The target is a cysteine peptidase family C39 domain-containing protein.

Target sequence: MKQIFQHDSMECGAACLAMICSHFNKPMPLKEIVKACNATREGVSMLGLKQVATEIGFEVIIAQGKIEDLDNEDLPCILYWNQNHFVVLYKIDVKKQQYYLADPAKGKCKYGKEYIQEHWINIDDKGYQSHIHCLVATVQLPAMH

Starting minibinder: PYYHIILIYPKGGIVKEEELSPEKREKVKRFREENPEYEITEIAVRNGSLSVIVDKNNRLIRL

Predicted starting complex, target first:
Amino acid sequence: MKQIFQHDSMECGAACLAMICSHFNKPMPLKEIVKACNATREGVSMLGLKQVATEIGFEVIIAQGKIEDLDNEDLPCILYWNQNHFVVLYKIDVKKQQYYLADPAKGKCKYGKEYIQEHWINIDDKGYQSHIHCLVATVQLPAMH
Amino acid sequence: PYYHIILIYPKGGIVKEEELSPEKREKVKRFREENPEYEITEIAVRNGSLSVIVDKNNRLIRL
Repeated sequence: MKQIFQHDSMECGAACLAMICSHFNKPMPLKEIVKACNATREGVSMLGLKQVATEIGFEVIIAQGKIEDLDNEDLPCILYWNQNHFVVLYKIDVKKQQYYLADPAKGKCKYGKEYIQEHWINIDDKGYQSHIHCLVATVQLPAMH
Repeated sequence: PYYHIILIYPKGGIVKEEELSPEKREKVKRFREENPEYEITEIAVRNGSLSVIVDKNNRLIRL
């Protein structure tokens, strides 16, 4: 996967999408993706990334799963990493249980399963406050009435 | 524990059940029979692999 670095911490999701675009032979300048993310109401949230990726022409699912439920057929995908960061998972060595990430801040990294589980943020039904607050504000708007 | 994943598909990766091969449709049928408590909300195919998303916390399940 071609590495693309964020220019600042607010651009991590956009850099992930830029790497995904490049992977599918649809390269898009990081600046254009950042502009699209800033224009969305959801901003740098998972919903904001879904909206921008959909506008680019991808089909996007935000799902929950365990690390063992992923294999190379699901890749590349974006993981919600630590609080308010995103990384691309682009390769799994299933035999060695090694996970290859492209991090917009650090570059390409290789980690074991336990390291991934420690940093891949667990969001329960109540969610983390930053994620839940953005999601609740968007979903509770009177779009239903 | 379950973790959030953003799954990015090229066009055609999210499919309707009727678009599946007979083999894959049978897998979905068996999944429903074995898991009546789940409602399938999305079906995805990538590289020949079949997955479903269910209404319980938007869980990804490989079939």

All structures here are computer models, and every binding outcome is a prediction drawn from them, not a measurement.

## Variant 1

Q: Could L7R, K16S and N58G weaken the interaction with the target?

A: Yes, weaker binding is predicted, so the start remains the working design. Binder L7 pairs backbones with target I61 and rests against it, N58 hydrogen-bonds to target I62 and Q64, and K16 has no lasting contact. The variant cannot be placed reliably, but a charge may suit the greasy surroundings of position 7 poorly.

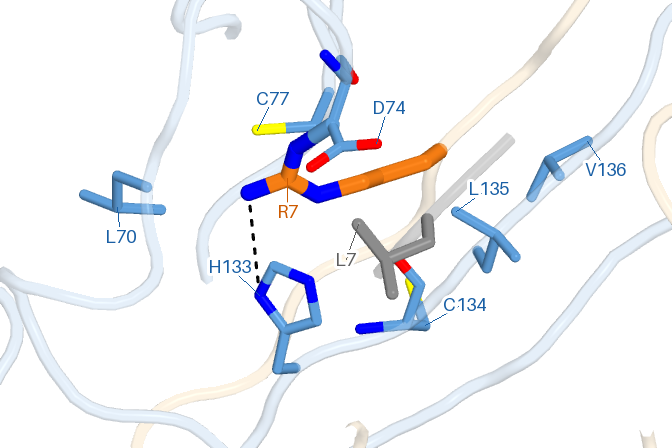
L7R, with the old side chain gray, the new one orange, and target residues including L70, D74 and C77 blue. In every panel, a dashed line is a polar contact in that particular model; the text goes by what most predictions agree on, which may be fewer bonds.

## Variant 2

Q: Is the I5F, N58K variant a poorer binder than the working design?

A: No, it is predicted to bind better, and both changes stay. On the binder's first strand, F5 keeps the backbone bond to target A63 and nonpolar contact with L70 and W120, trading packing against C77 for A63 and Q64. Binder K58 holds target Q64 but loses the bond to I62. Either change could be responsible.

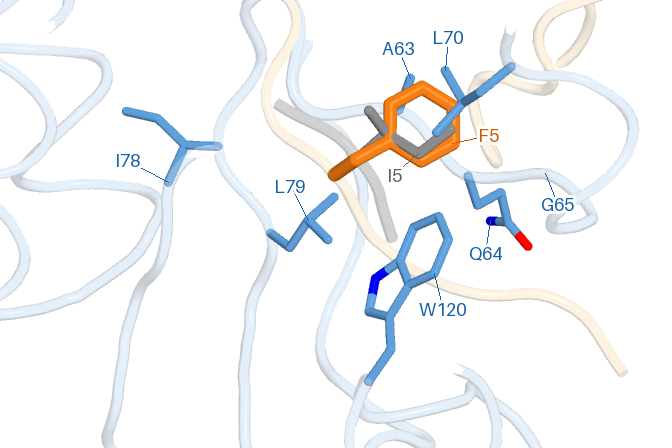
I5F among target A63, Q64, L70 and W120.

## Variant 3

Q: Would G12Q with K58N be a step backward?

A: Yes, predicted binding worsens greatly. Both are loop positions: binder G12 grazes target E59, and K58 pairs backbones with target Q64. No dependable complex emerges, though the loop at 12 may need glycine's flexibility.

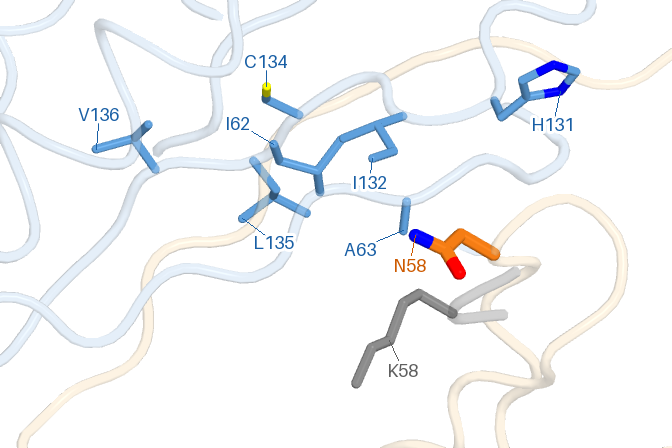
K58N near target I62, A63 and C134.

## Variant 4

Q: What do H4N, F5I and K58N do to the strength of the complex?

A: They are predicted to weaken it. The binder gives up two rings: H4, which touches target M46, Q64 and I123, and F5, which meets target L70 and W120. Smaller side chains may cover less surface, but their placement is uncertain.

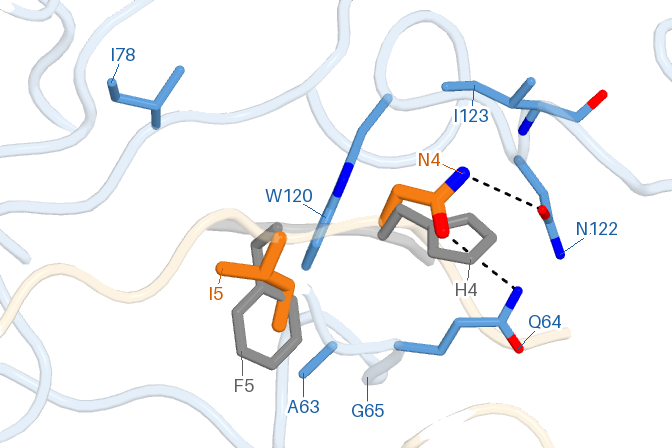
F5I and H4N near target Q64, W120 and I123.

## Variant 5

Q: Do Y3K and L7F make a better, worse or equivalent binder?

A: A worse one, by prediction. Binder Y3 lies against target W120, I121 and N122, while L7 touches target A63. Lysine may replace the ring poorly, or phenylalanine may be too bulky; the model is too uncertain to say.

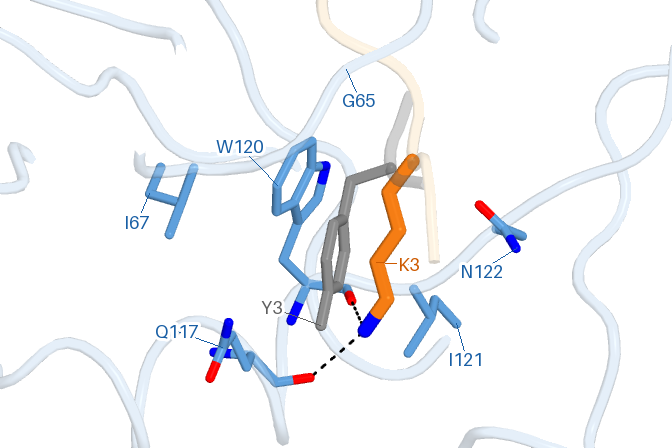
Y3K beside target Q117, W120 and N122.

## Variant 6

Q: Could Y3F and R46V weaken the interaction?

A: Yes, that is the prediction. Binder Y3 hydrogen-bonds to the target backbone at Q117, and R46, on the second strand, does so at D74, L75 and P76. The new contacts are unresolved, but neither replacement side chain can donate such bonds, which may explain the loss.

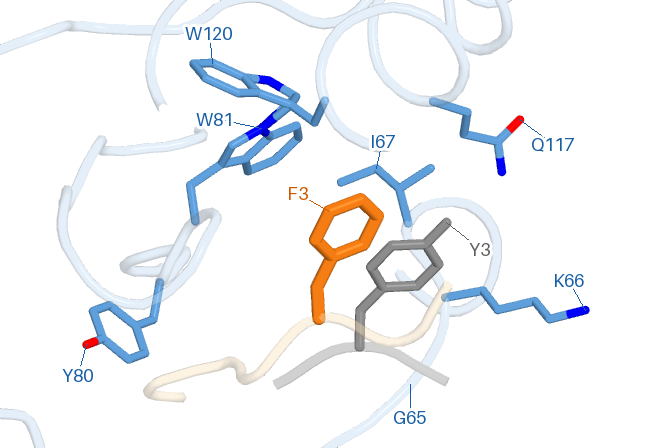
Y3F beside target G65, Q117 and W120.

## Variant 7

Q: Is the Y2M, I6M, G12R variant a poorer binder?

A: Yes, it is expected to be, and it finds no clear position on the target. Beforehand, binder Y2 rests on target G65 and K66, and I6 nestles against target M46, L49 and I78. Flexible methionines may fit less snugly, and the loop glycine is again lost.

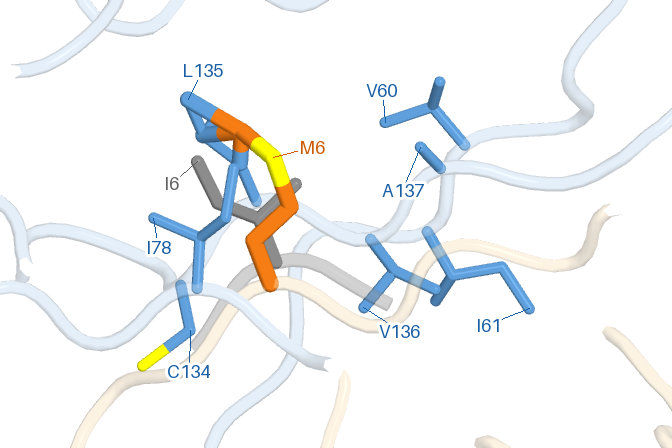
I6M near target V60, I61 and I78.

## Variant 8

Q: Would H4Y be a step backward?

A: No, it is a predicted step forward and joins the working design. Binder Y4 retains histidine's contacts with target M46, Q64, W120 and I123 and adds a backbone bond to target I121, although binder Y3 stops touching that residue. The larger ring may seat the strand better.

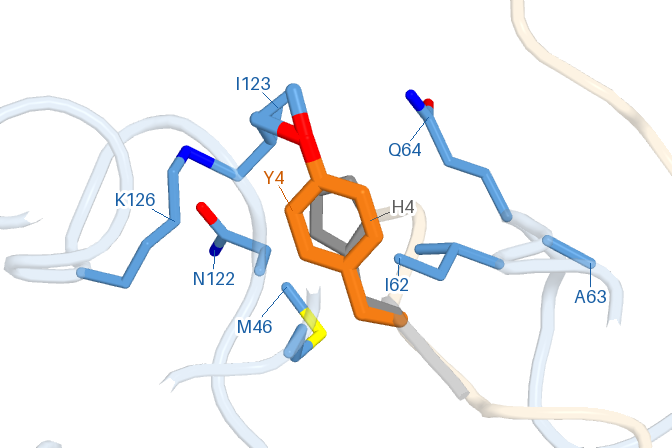
H4Y among target M46, Q64 and I123.

## Variant 9

Q: What do L7F and S51K do to the strength of the complex?

A: They weaken it sharply in the prediction. Binder F7 reaches target L70, D74 and C77, and K51, on the third strand, forms salt bridges with target D71 and D74. However, binder F5 loses target L70, and binder R46 loses its bond to target D74. The new contacts may displace more useful ones.

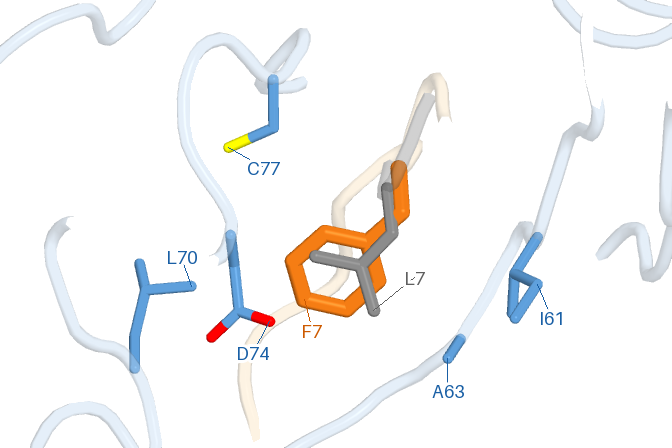
L7F among target I61, L70, D74 and C77.

## Variant 10

Q: Do Y4W, K11S and L60H make a better, worse or equivalent binder?

A: The prediction is worse. Binder W4 spreads onto target I132 and L135 while leaving I123, H60 bonds to target Q64 and D74, and S11 is as marginal as the lysine was. Binder L7 loses target A63, but the contacts do not clearly explain the decline.

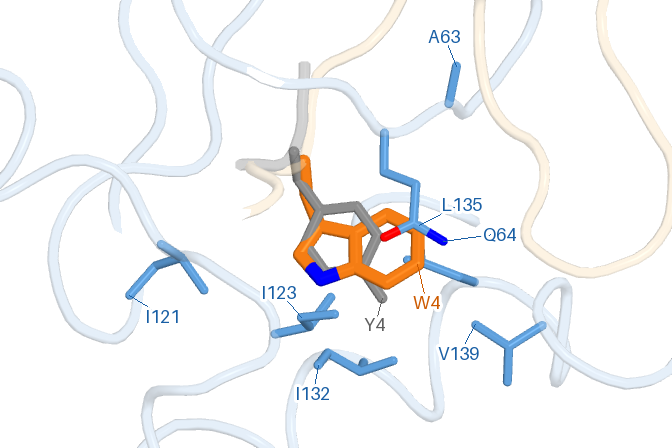
Y4W among target Q64, I132 and L135.

## Variant 11

Q: Could Y4H and F5K weaken the interaction?

A: Yes, a large loss is predicted, with no trustworthy arrangement of the complex. Y4H undoes a favorable change, and F5K puts a charge where the binder meets nonpolar target L70 and W120. Burying it there would probably be costly.

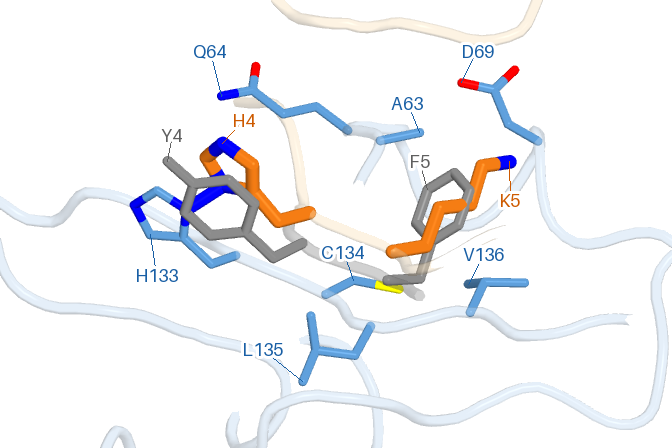
Y4H and F5K near target A63, Q64 and D69.

## Variant 12

Q: Is the Y4M, Y9N, N47W variant a poorer binder?

A: Yes, much poorer by prediction. The first strand loses the Y4 ring, against target M46, and the Y9 ring, against target E59. Binder N47 only brushes target E73. Lost aromatic packing is a plausible cause, though the new contacts are unknown.

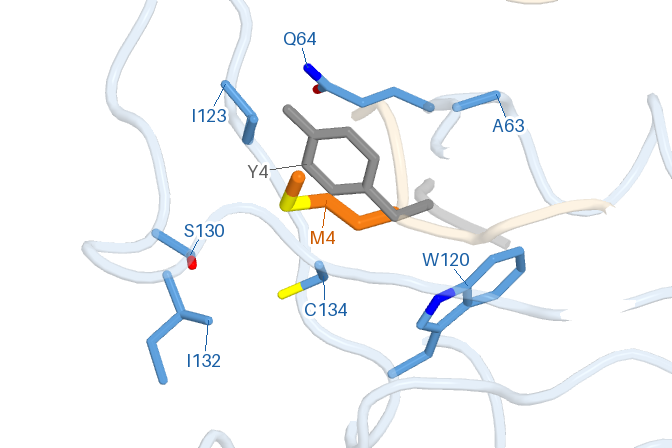
Y4M near target Q64, W120 and I123.

## Variant 13

Q: Would K11N with R46I be a step backward?

A: Yes, expected binding falls steeply, and the variant docks unconvincingly. Binder K11 merely skims target G57 and E59, whereas R46 lies against acidic target E73 and D74 and bonds to the backbone nearby. Isoleucine offers neither charge nor side-chain hydrogen bonds, making it the likelier cause.

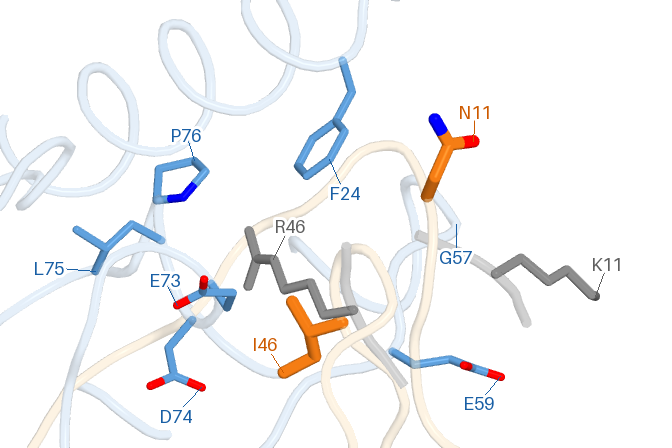
R46I and K11N laid onto the earlier design's pose, with target G57, E59, E73 and D74.

## Variant 14

Q: What do Y3H, F5L and P10K do to the strength of the complex?

A: They are predicted to strengthen it, and all carry forward. Binder H3 gains hydrogen bonds to the target backbone at W120 and N122. Binder L5 keeps target L70 and W120 and regains C77, while K10 touches target F24 as proline did. Binder Y4 also gains a backbone bond to target Y80. The strand may fit more closely, but no single change can be credited.

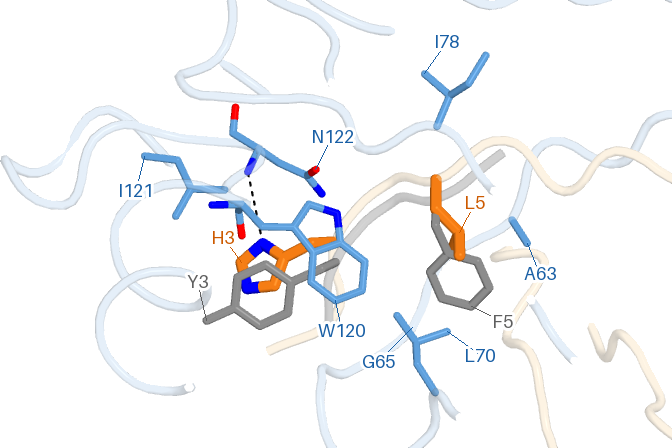
F5L and Y3H among target L70, W120 and N122.

## Variant 15

Q: Do N57D and K58M make a better, worse or equivalent binder?

A: A better one in the model, so both are kept. These loop positions retain their backbone bonds to target Q64, and binder M58 adds packing against target C134. Nonpolar methionine plausibly suits that cysteine, though D57 may contribute too.

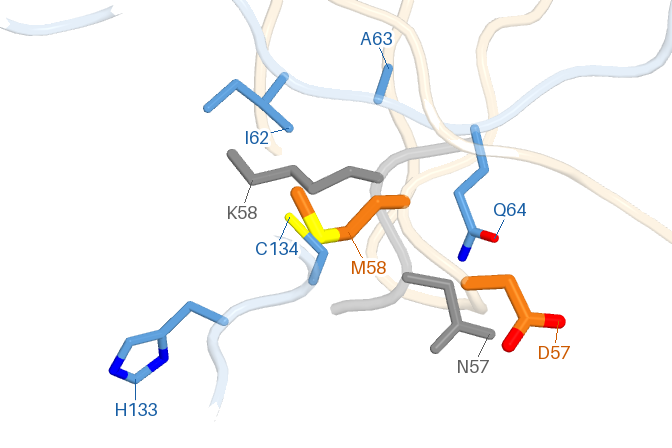
K58M and N57D beside target Q64 and C134.

## Variant 16

Q: Could Y9F weaken the interaction?

A: Yes, the predicted loss is large. Binder F9 keeps tyrosine's contacts with target E59 and I61, while binder L5 and I14 lose target L70 and V60, respectively. Only a hydroxyl is removed, and the local contacts do not reveal why it matters.

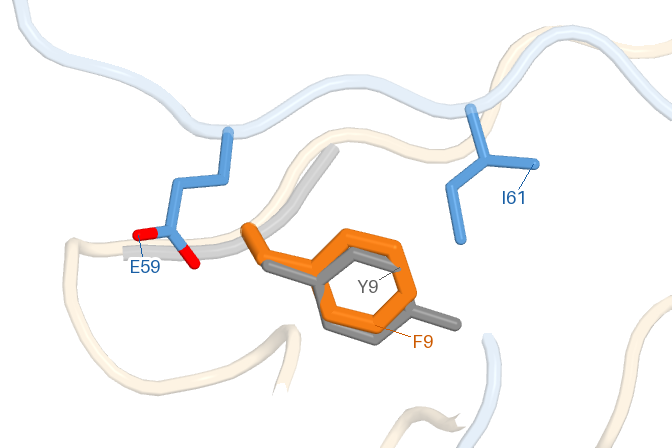
Y9F beside target E59 and I61.

## Variant 17

Q: Is the I8V, G12K variant a poorer binder?

A: Yes, it is predicted to be far poorer, and its placement is unreliable. Binder I8 reaches nonpolar target I20 and F58, and the G12 backbone bonds to target E59. Valine may fall short, or lysine may distort the loop.

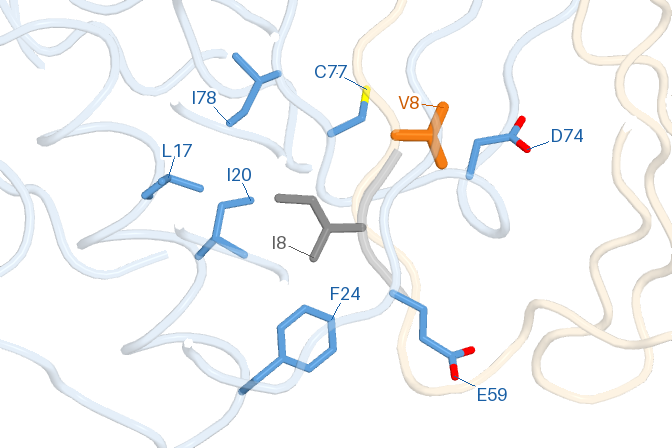
I8V laid onto the earlier design's pose, near target L17, I20 and I78.

## What the target wants

The best design is variant 15, predicted to bind far better than the start. Its net changes are Y3H, H4Y, I5L, P10K, N57D and N58M.

Final sequence: PYHYLILIYKKGGIVKEEELSPEKREKVKRFREENPEYEITEIAVRNGSLSVIVDKDMRLIRL

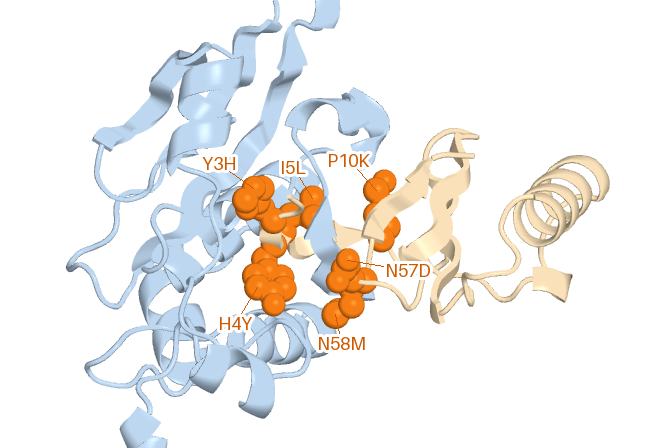
The final complex, with the target pale blue, the binder pale orange, and side chains that differ from the start as orange spheres.

The predictions favor a first binder strand, positions 3 to 9, that pairs backbones with target E59, I61, A63 and G65. Along it, they favor tyrosine at 4 and 9, the only preferences isolated by single changes. Combined changes suggest histidine at 3 for hydrogen bonding, a nonpolar residue such as leucine at 5, and aliphatic I6, L7 and I8. Elsewhere on the binder, they favor glycine at 12, arginine at 46 beside the target's acidic patch, and aspartate at 57 with methionine at 58.

The predictions argue against charges at binder positions 5 and 7, phenylalanine at 7 or 9, and replacing G12 or R46, although most of these changes come bundled with others. Extra contacts alone do not ensure better predicted binding, particularly when established ones are lost.